The target is glutaredoxin-C13 from Arabidopsis thaliana, a member of a family of small thioredoxin-fold proteins. The binder is an antibody Fv, with its heavy and light chains each numbered sequentially. All structures and binding outcomes here come from prediction, with no experimental measurement behind them.

Target sequence: MDKVMRMSSEKGVVIFTKSSCCLCYAVQILFRDLRVQPTIHEIDNDPDCREIEKALLRLGCSTAVPAVFVGGKLVGSTNEVMSLHLSGSLVPLIKPYQSILY

Starting Fv: VH: EVQLVESGGGLVKPGGSLKLSCAASGFTFSDYWMSWVRQTPEKRLELVAHIEFDDSNKYYPDTVKGRFTISRDNAKNTLYLQMSSLKSEDTAMYYCTRVQGQLNPLDYWGQGTTLTVSS VL: DIVMTQSHKFMSTSVGDRVSITCKASQDIGIWVAWYQQRPGQSPKLLIYSNAIRHTGVPDRFTGSGSGTDFTFTISSVQAEDLAVYYCQQALNNLITFGGGTKLEIK

The site spans helical residues (including Arg58, Leu59, Glu80, Leu84 and Leu93) and a strand carrying Lys73 to Val75. At the start, the heavy chain meets target Arg58, Leu59, Lys73 and Leu74, while the light chain covers Lys73, Val75 and the surface around Leu84. Each mutant is built on the parent, the best design up to that point, and compared with it.

## Mutant 1: heavy 105

Heavy Pro105Ala is a predicted gain and is carried forward. Neither residue at this CDR-H3 position makes steady contact with the target. Removing the proline ring may let the loop settle more easily, but the contacts do not explain the result.

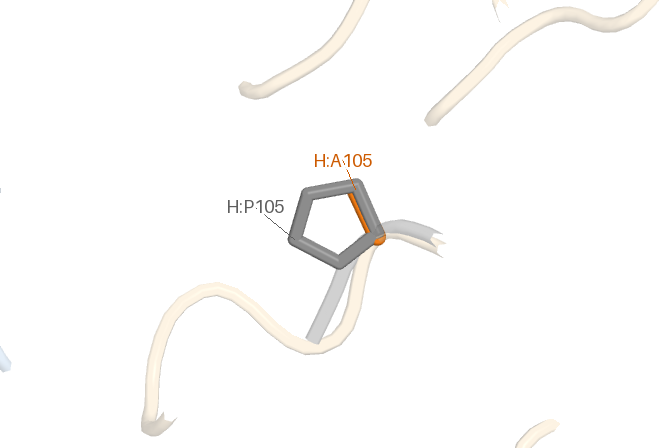
Heavy Pro105Ala has no target residue close enough to draw; close-ups show old side chains in gray, new ones in orange and target residues in blue. Here and below, any dashes link polar atoms that lie close in one sampled model; the description keeps to bonds found in a majority of the models.

## Mutant 2: heavy 103, light 92

With heavy Leu103Pro + light Leu92Arg, the modelled interaction gets much weaker, and the parent stays. Heavy Leu103 packs against target Leu74, whereas proline holds no steady contact. The Fv takes a different pose, in which light 92 grazes target Ile100 instead of Lys73. Proline could distort CDR-H3, and arginine could be repelled by Lys73, but their effects cannot be separated.

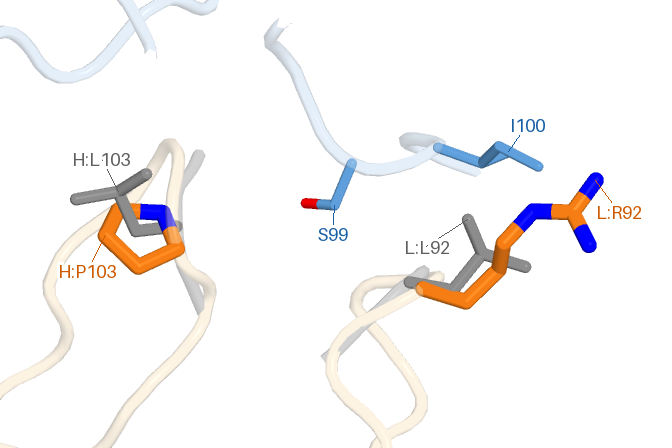
Heavy Leu103Pro + light Leu92Arg, shown with target Ser99 and Ile100.

## Mutant 3: heavy 101

Heavy Gly101Lys is strongly disfavored by the calculation and is dropped. The CDR-H3 glycine lies lightly against target Arg58 and Leu59; with lysine, no reliable pose emerges. A long side chain probably lacks room here, or upsets a backbone shape that needs glycine.

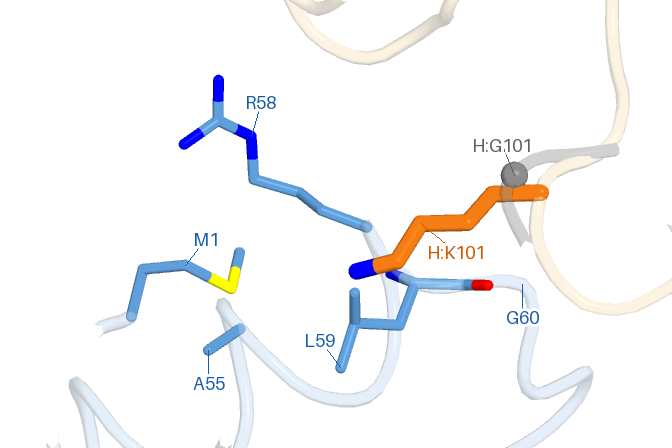
Heavy Gly101Lys, shown with target Arg58, Leu59 and Gly60.

## Mutant 4: heavy 104

Heavy Asn104Leu makes the Fv more likely to bind, by the model, and gives the new parent. Both side chains only brush target Lys73 from CDR-H3, so no new contact accounts for the difference.

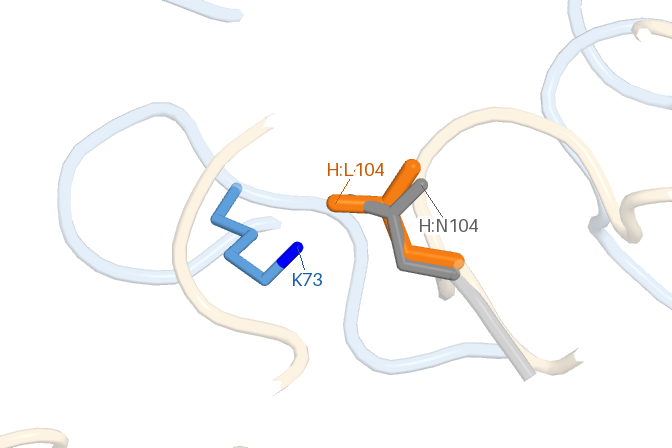
Heavy Asn104Leu beside target Lys73.

## Mutant 5: heavy 102, light 53

Heavy Gln102Glu + light Ile53Tyr brings a large predicted loss and is not kept. Glutamate retains the backbone hydrogen bonds to target Leu59 and Lys73, but loses glutamine's packing on Leu74 and its hydrogen bond to that residue's backbone. This fits the chemistry, since a carboxylate cannot donate a hydrogen bond as an amide does.

In CDR-L2, tyrosine packs on target Asn79 and Glu80, giving up isoleucine's contact with Leu84. Light Trp32 shifts from target Val75 to Leu74 and Leu93. Either substitution could be responsible for the loss.

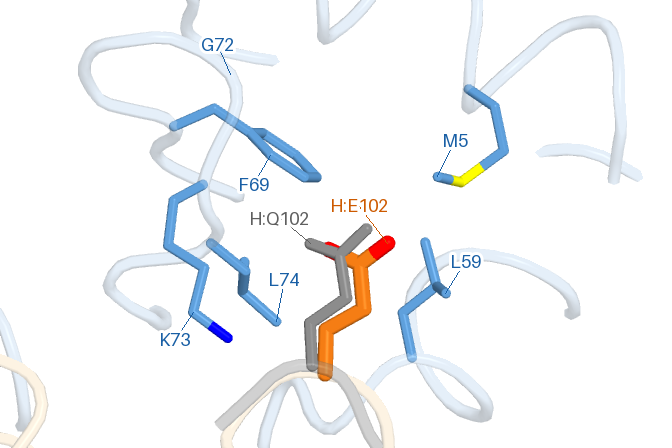
Heavy Gln102Glu among target Leu59, Phe69, Lys73 and Leu74.

## Mutant 6: heavy 31 and 104

The calculation heavily disfavors heavy Asp31Gly + Leu104Phe, so the parent stands. Asp31 in CDR-H1 packs against target Arg58 and forms a salt bridge with it, while glycine hardly reaches it. Phe104, like leucine, only skims target Lys73, and heavy Gln102 loses its hydrogen bond to the Leu74 backbone. The missing charge pair is a plausible cause, though the phenylalanine may contribute.

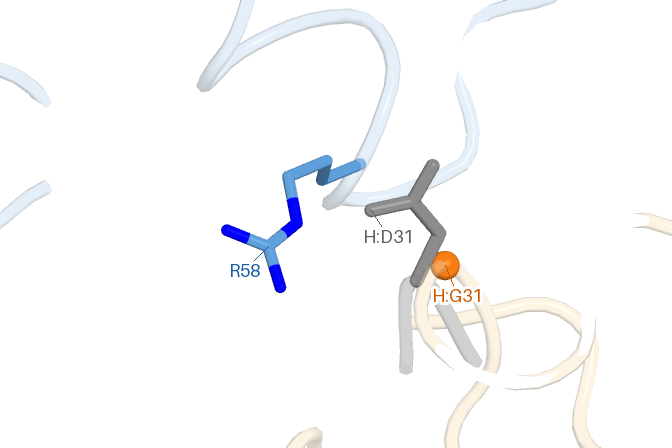
Heavy Asp31Gly beside target Arg58.

## Mutant 7: light 52 and 53

Light Ala52Leu + Ile53Phe strengthens the modelled interaction, and both substitutions enter the parent. Leu52 packs on target Leu84, which alanine only grazes. Phe53 keeps isoleucine's contacts with target Glu80 and Leu84 and adds Ser83. Light Trp32 gains a hydrogen bond to the target Leu74 backbone and packs on Leu93, while light Ile31 and Asn51 lose their hold on Ser89. Fuller nonpolar coverage of the Leu84 helix seems to outweigh those losses, although neither substitution is tested alone.

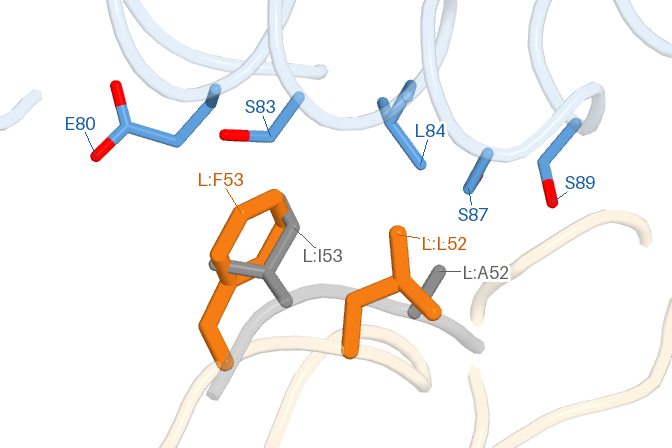
Light Ala52Leu + Ile53Phe against target Glu80, Ser83, Leu84, Ser87 and Ser89.

## Mutant 8: heavy 100, light 91

Heavy Gln100Glu + light Ala91Phe is far less likely to bind, by the model, and is discarded. In the parent, heavy Gln100 sits at the edge of target Leu59 and Gly60, and the backbone of light Ala91 hydrogen-bonds to Lys73. The mutant cannot be placed with confidence. The added charge or the bulky ring in CDR-L3 might be the cause.

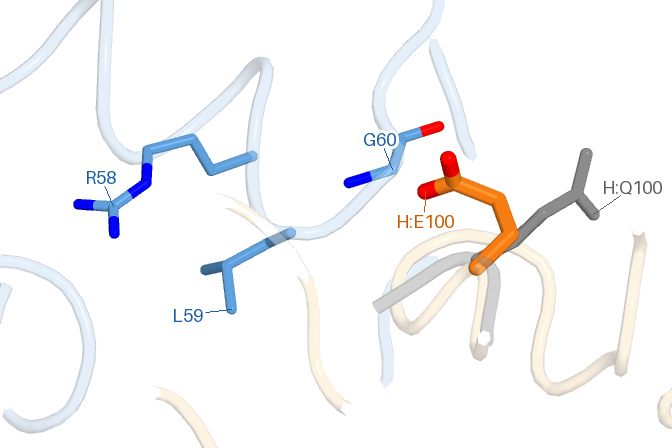
Heavy Gln100Glu, shown with target Arg58, Leu59 and Gly60.

## Mutant 9: light 30 and 52

Light Gly30Thr + Leu52Met leaves predicted binding about level, and the parent is retained. Thr30 in CDR-L1 packs on target Leu93, which glycine scarcely meets, and Met52 reaches Ser83 and Ser87 as well as Leu84. However, heavy Leu103 and light Trp32 lose their packing and hydrogen bond, respectively, with target Leu74. Gains at the rim may be offset at the center.

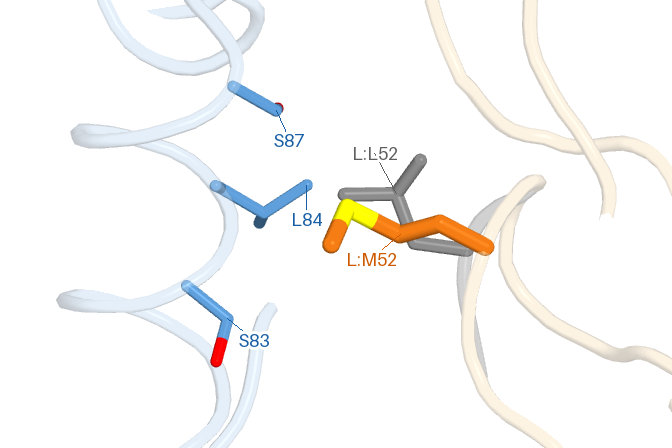
Light Leu52Met against target Ser83, Leu84 and Ser87.

## Mutant 10: heavy 104

The reversion heavy Leu104Asn is roughly neutral in the calculation, so leucine stays. Either residue just touches target Lys73, and the backbone of light Leu92 picks up a hydrogen bond to that lysine. Leucine's earlier advantage appears to depend on the rest of the design.

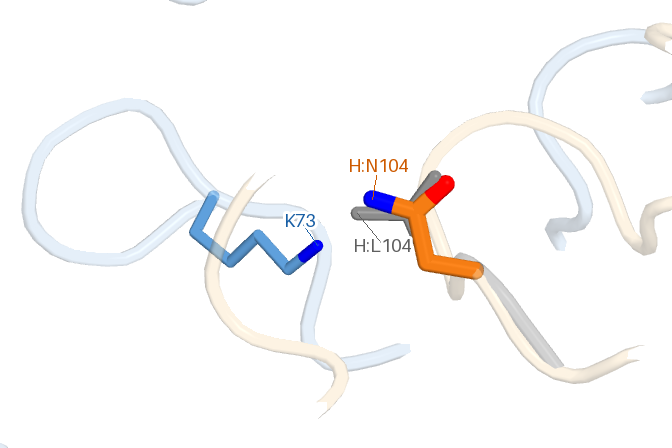
Heavy Leu104Asn beside target Lys73.

## Mutant 11: light 51 and 96

Light Asn51Leu + Ile96Leu yields a predicted gain and becomes the parent. Asn51, by now without its hydrogen bond, only brushes target Ser89; leucine brushes both Ser89 and Leu84. Position 96 in CDR-L3 has no steady target contact before or after. A nonpolar residue may suit the Leu84 patch, but such faint contacts cannot tell which substitution helps.

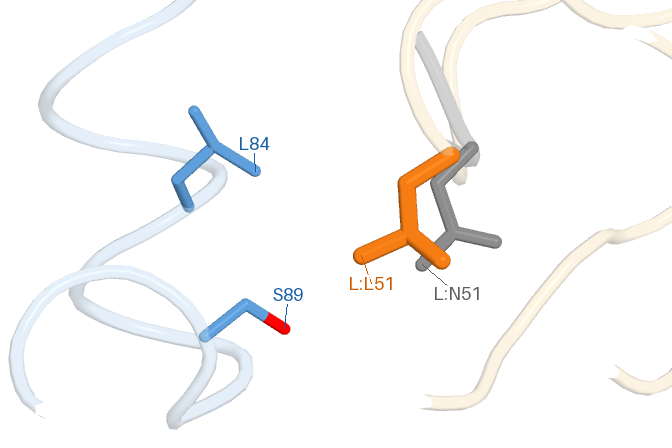
Light Asn51Leu near target Leu84 and Ser89.

## Mutant 12: heavy 101

With heavy Gly101Glu, predicted binding falls sharply, and glycine is kept. Glutamate packs on target Leu59, and heavy Gln102 gains packing on Leu59 and Phe69 but loses its backbone pairing with Leu59. Heavy Ser30 and Phe53 both let go of target Arg58. Since lysine also fares badly here, the likely problem is having a long side chain at all, whatever its charge.

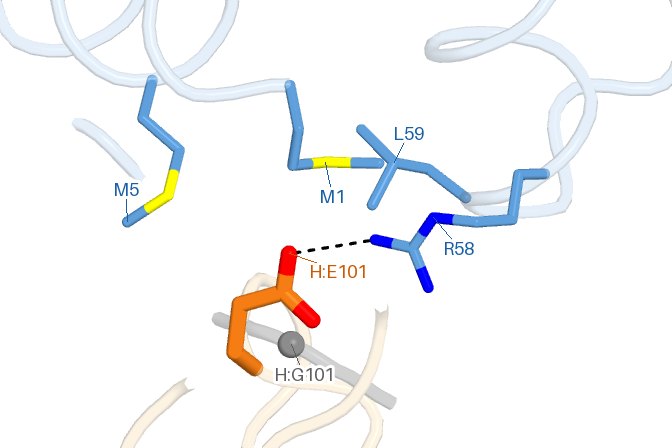
Heavy Gly101Glu, shown with target Met1, Met5, Arg58 and Leu59.

## Mutant 13: heavy 104

Heavy Leu104His makes no real difference to the modelled interaction and is not adopted. Histidine hydrogen-bonds to target Lys73, which leucine merely grazes. The bond may do little more than replace one with water.

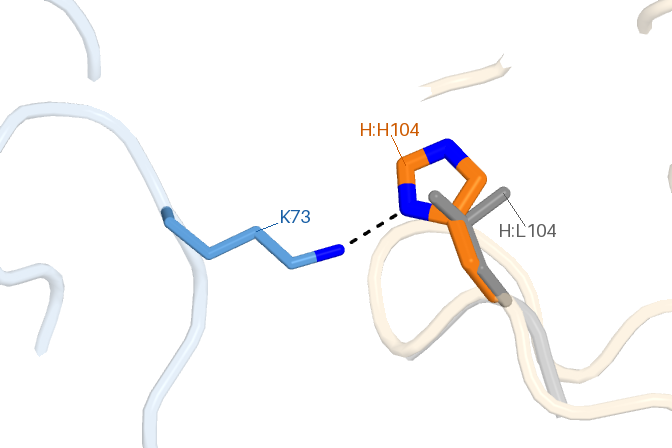
Heavy Leu104His beside target Lys73.

## Mutant 14: heavy 102

Heavy Gln102Ile is disfavored by the calculation, and glutamine remains. Isoleucine preserves the backbone hydrogen bonds to target Leu59 and Lys73 and packs on both Leu59 and Leu74, but cannot hydrogen-bond to the Leu74 backbone. Glutamate lacks the same bond, which suggests that the amide matters more than extra nonpolar contact.

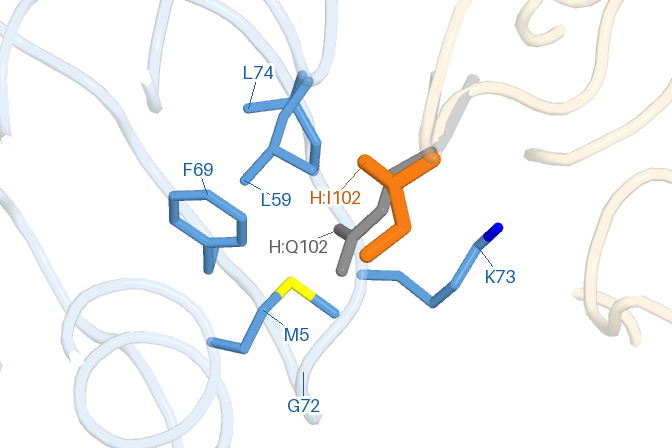
Heavy Gln102Ile among target Leu59, Phe69, Lys73 and Leu74.

## Mutant 15: heavy 103

For heavy Leu103Ile the modelled interaction gets weaker, leaving the parent unchanged. Leucine packs on target Gly60 and Leu74, whereas isoleucine keeps only Leu74. Branching nearer the backbone probably fits this spot less well.

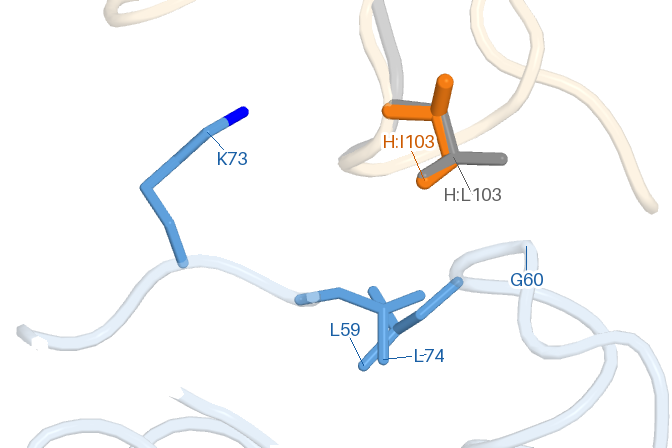
Heavy Leu103Ile near target Leu59, Gly60, Lys73 and Leu74.

## The resulting design

The best design is mutant 11, carrying heavy Asn104Leu + Pro105Ala and light Asn51Leu + Ala52Leu + Ile53Phe + Ile96Leu. By the model it is far more likely to bind than the starting Fv, and its interface is predicted with confidence.

Final Fv: VH: EVQLVESGGGLVKPGGSLKLSCAASGFTFSDYWMSWVRQTPEKRLELVAHIEFDDSNKYYPDTVKGRFTISRDNAKNTLYLQMSSLKSEDTAMYYCTRVQGQLLALDYWGQGTTLTVSS VL: DIVMTQSHKFMSTSVGDRVSITCKASQDIGIWVAWYQQRPGQSPKLLIYSLLFRHTGVPDRFTGSGSGTDFTFTISSVQAEDLAVYYCQQALNNLLTFGGGTKLEIK

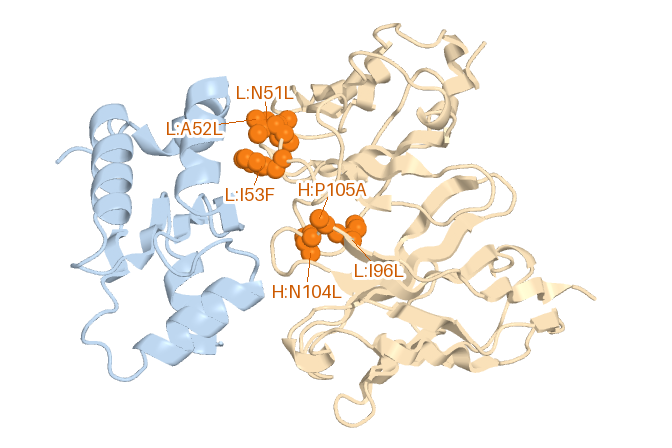
The final complex, with the target in pale blue, the Fv in pale orange and side chains that differ from the start as orange spheres.

## What the target wants

At the center, the predictions favor a CDR-H3 with glycine at heavy 101, a glutamine at 102 that hydrogen-bonds to the target Leu74 backbone, and a leucine at 103 packed on Gly60 and Leu74. Alanine is preferred to proline at heavy 105, while heavy 104 accepts leucine, asparagine or histidine.

Around this core, the favored designs meet target Arg58 with heavy Ser30, an acidic Asp31 and an aromatic Phe53. Light Trp32 lies across target Lys73, Leu74 and Leu93, and the backbone of light 91 and 92 hydrogen-bonds to Lys73. The Leu84 patch appears to suit sizeable nonpolar side chains at light 31 and 51 to 53.

The predictions argue against long side chains at heavy 101, losing the amide at heavy 102, and isoleucine at heavy 103. On weaker evidence from paired substitutions, they also discourage removing heavy Asp31 or introducing heavy Glu100, Pro103 or Phe104, or light Tyr53, Phe91 or Arg92. Added contacts bring no predicted benefit in the mutants that give up existing ones with target Arg58 or Leu74.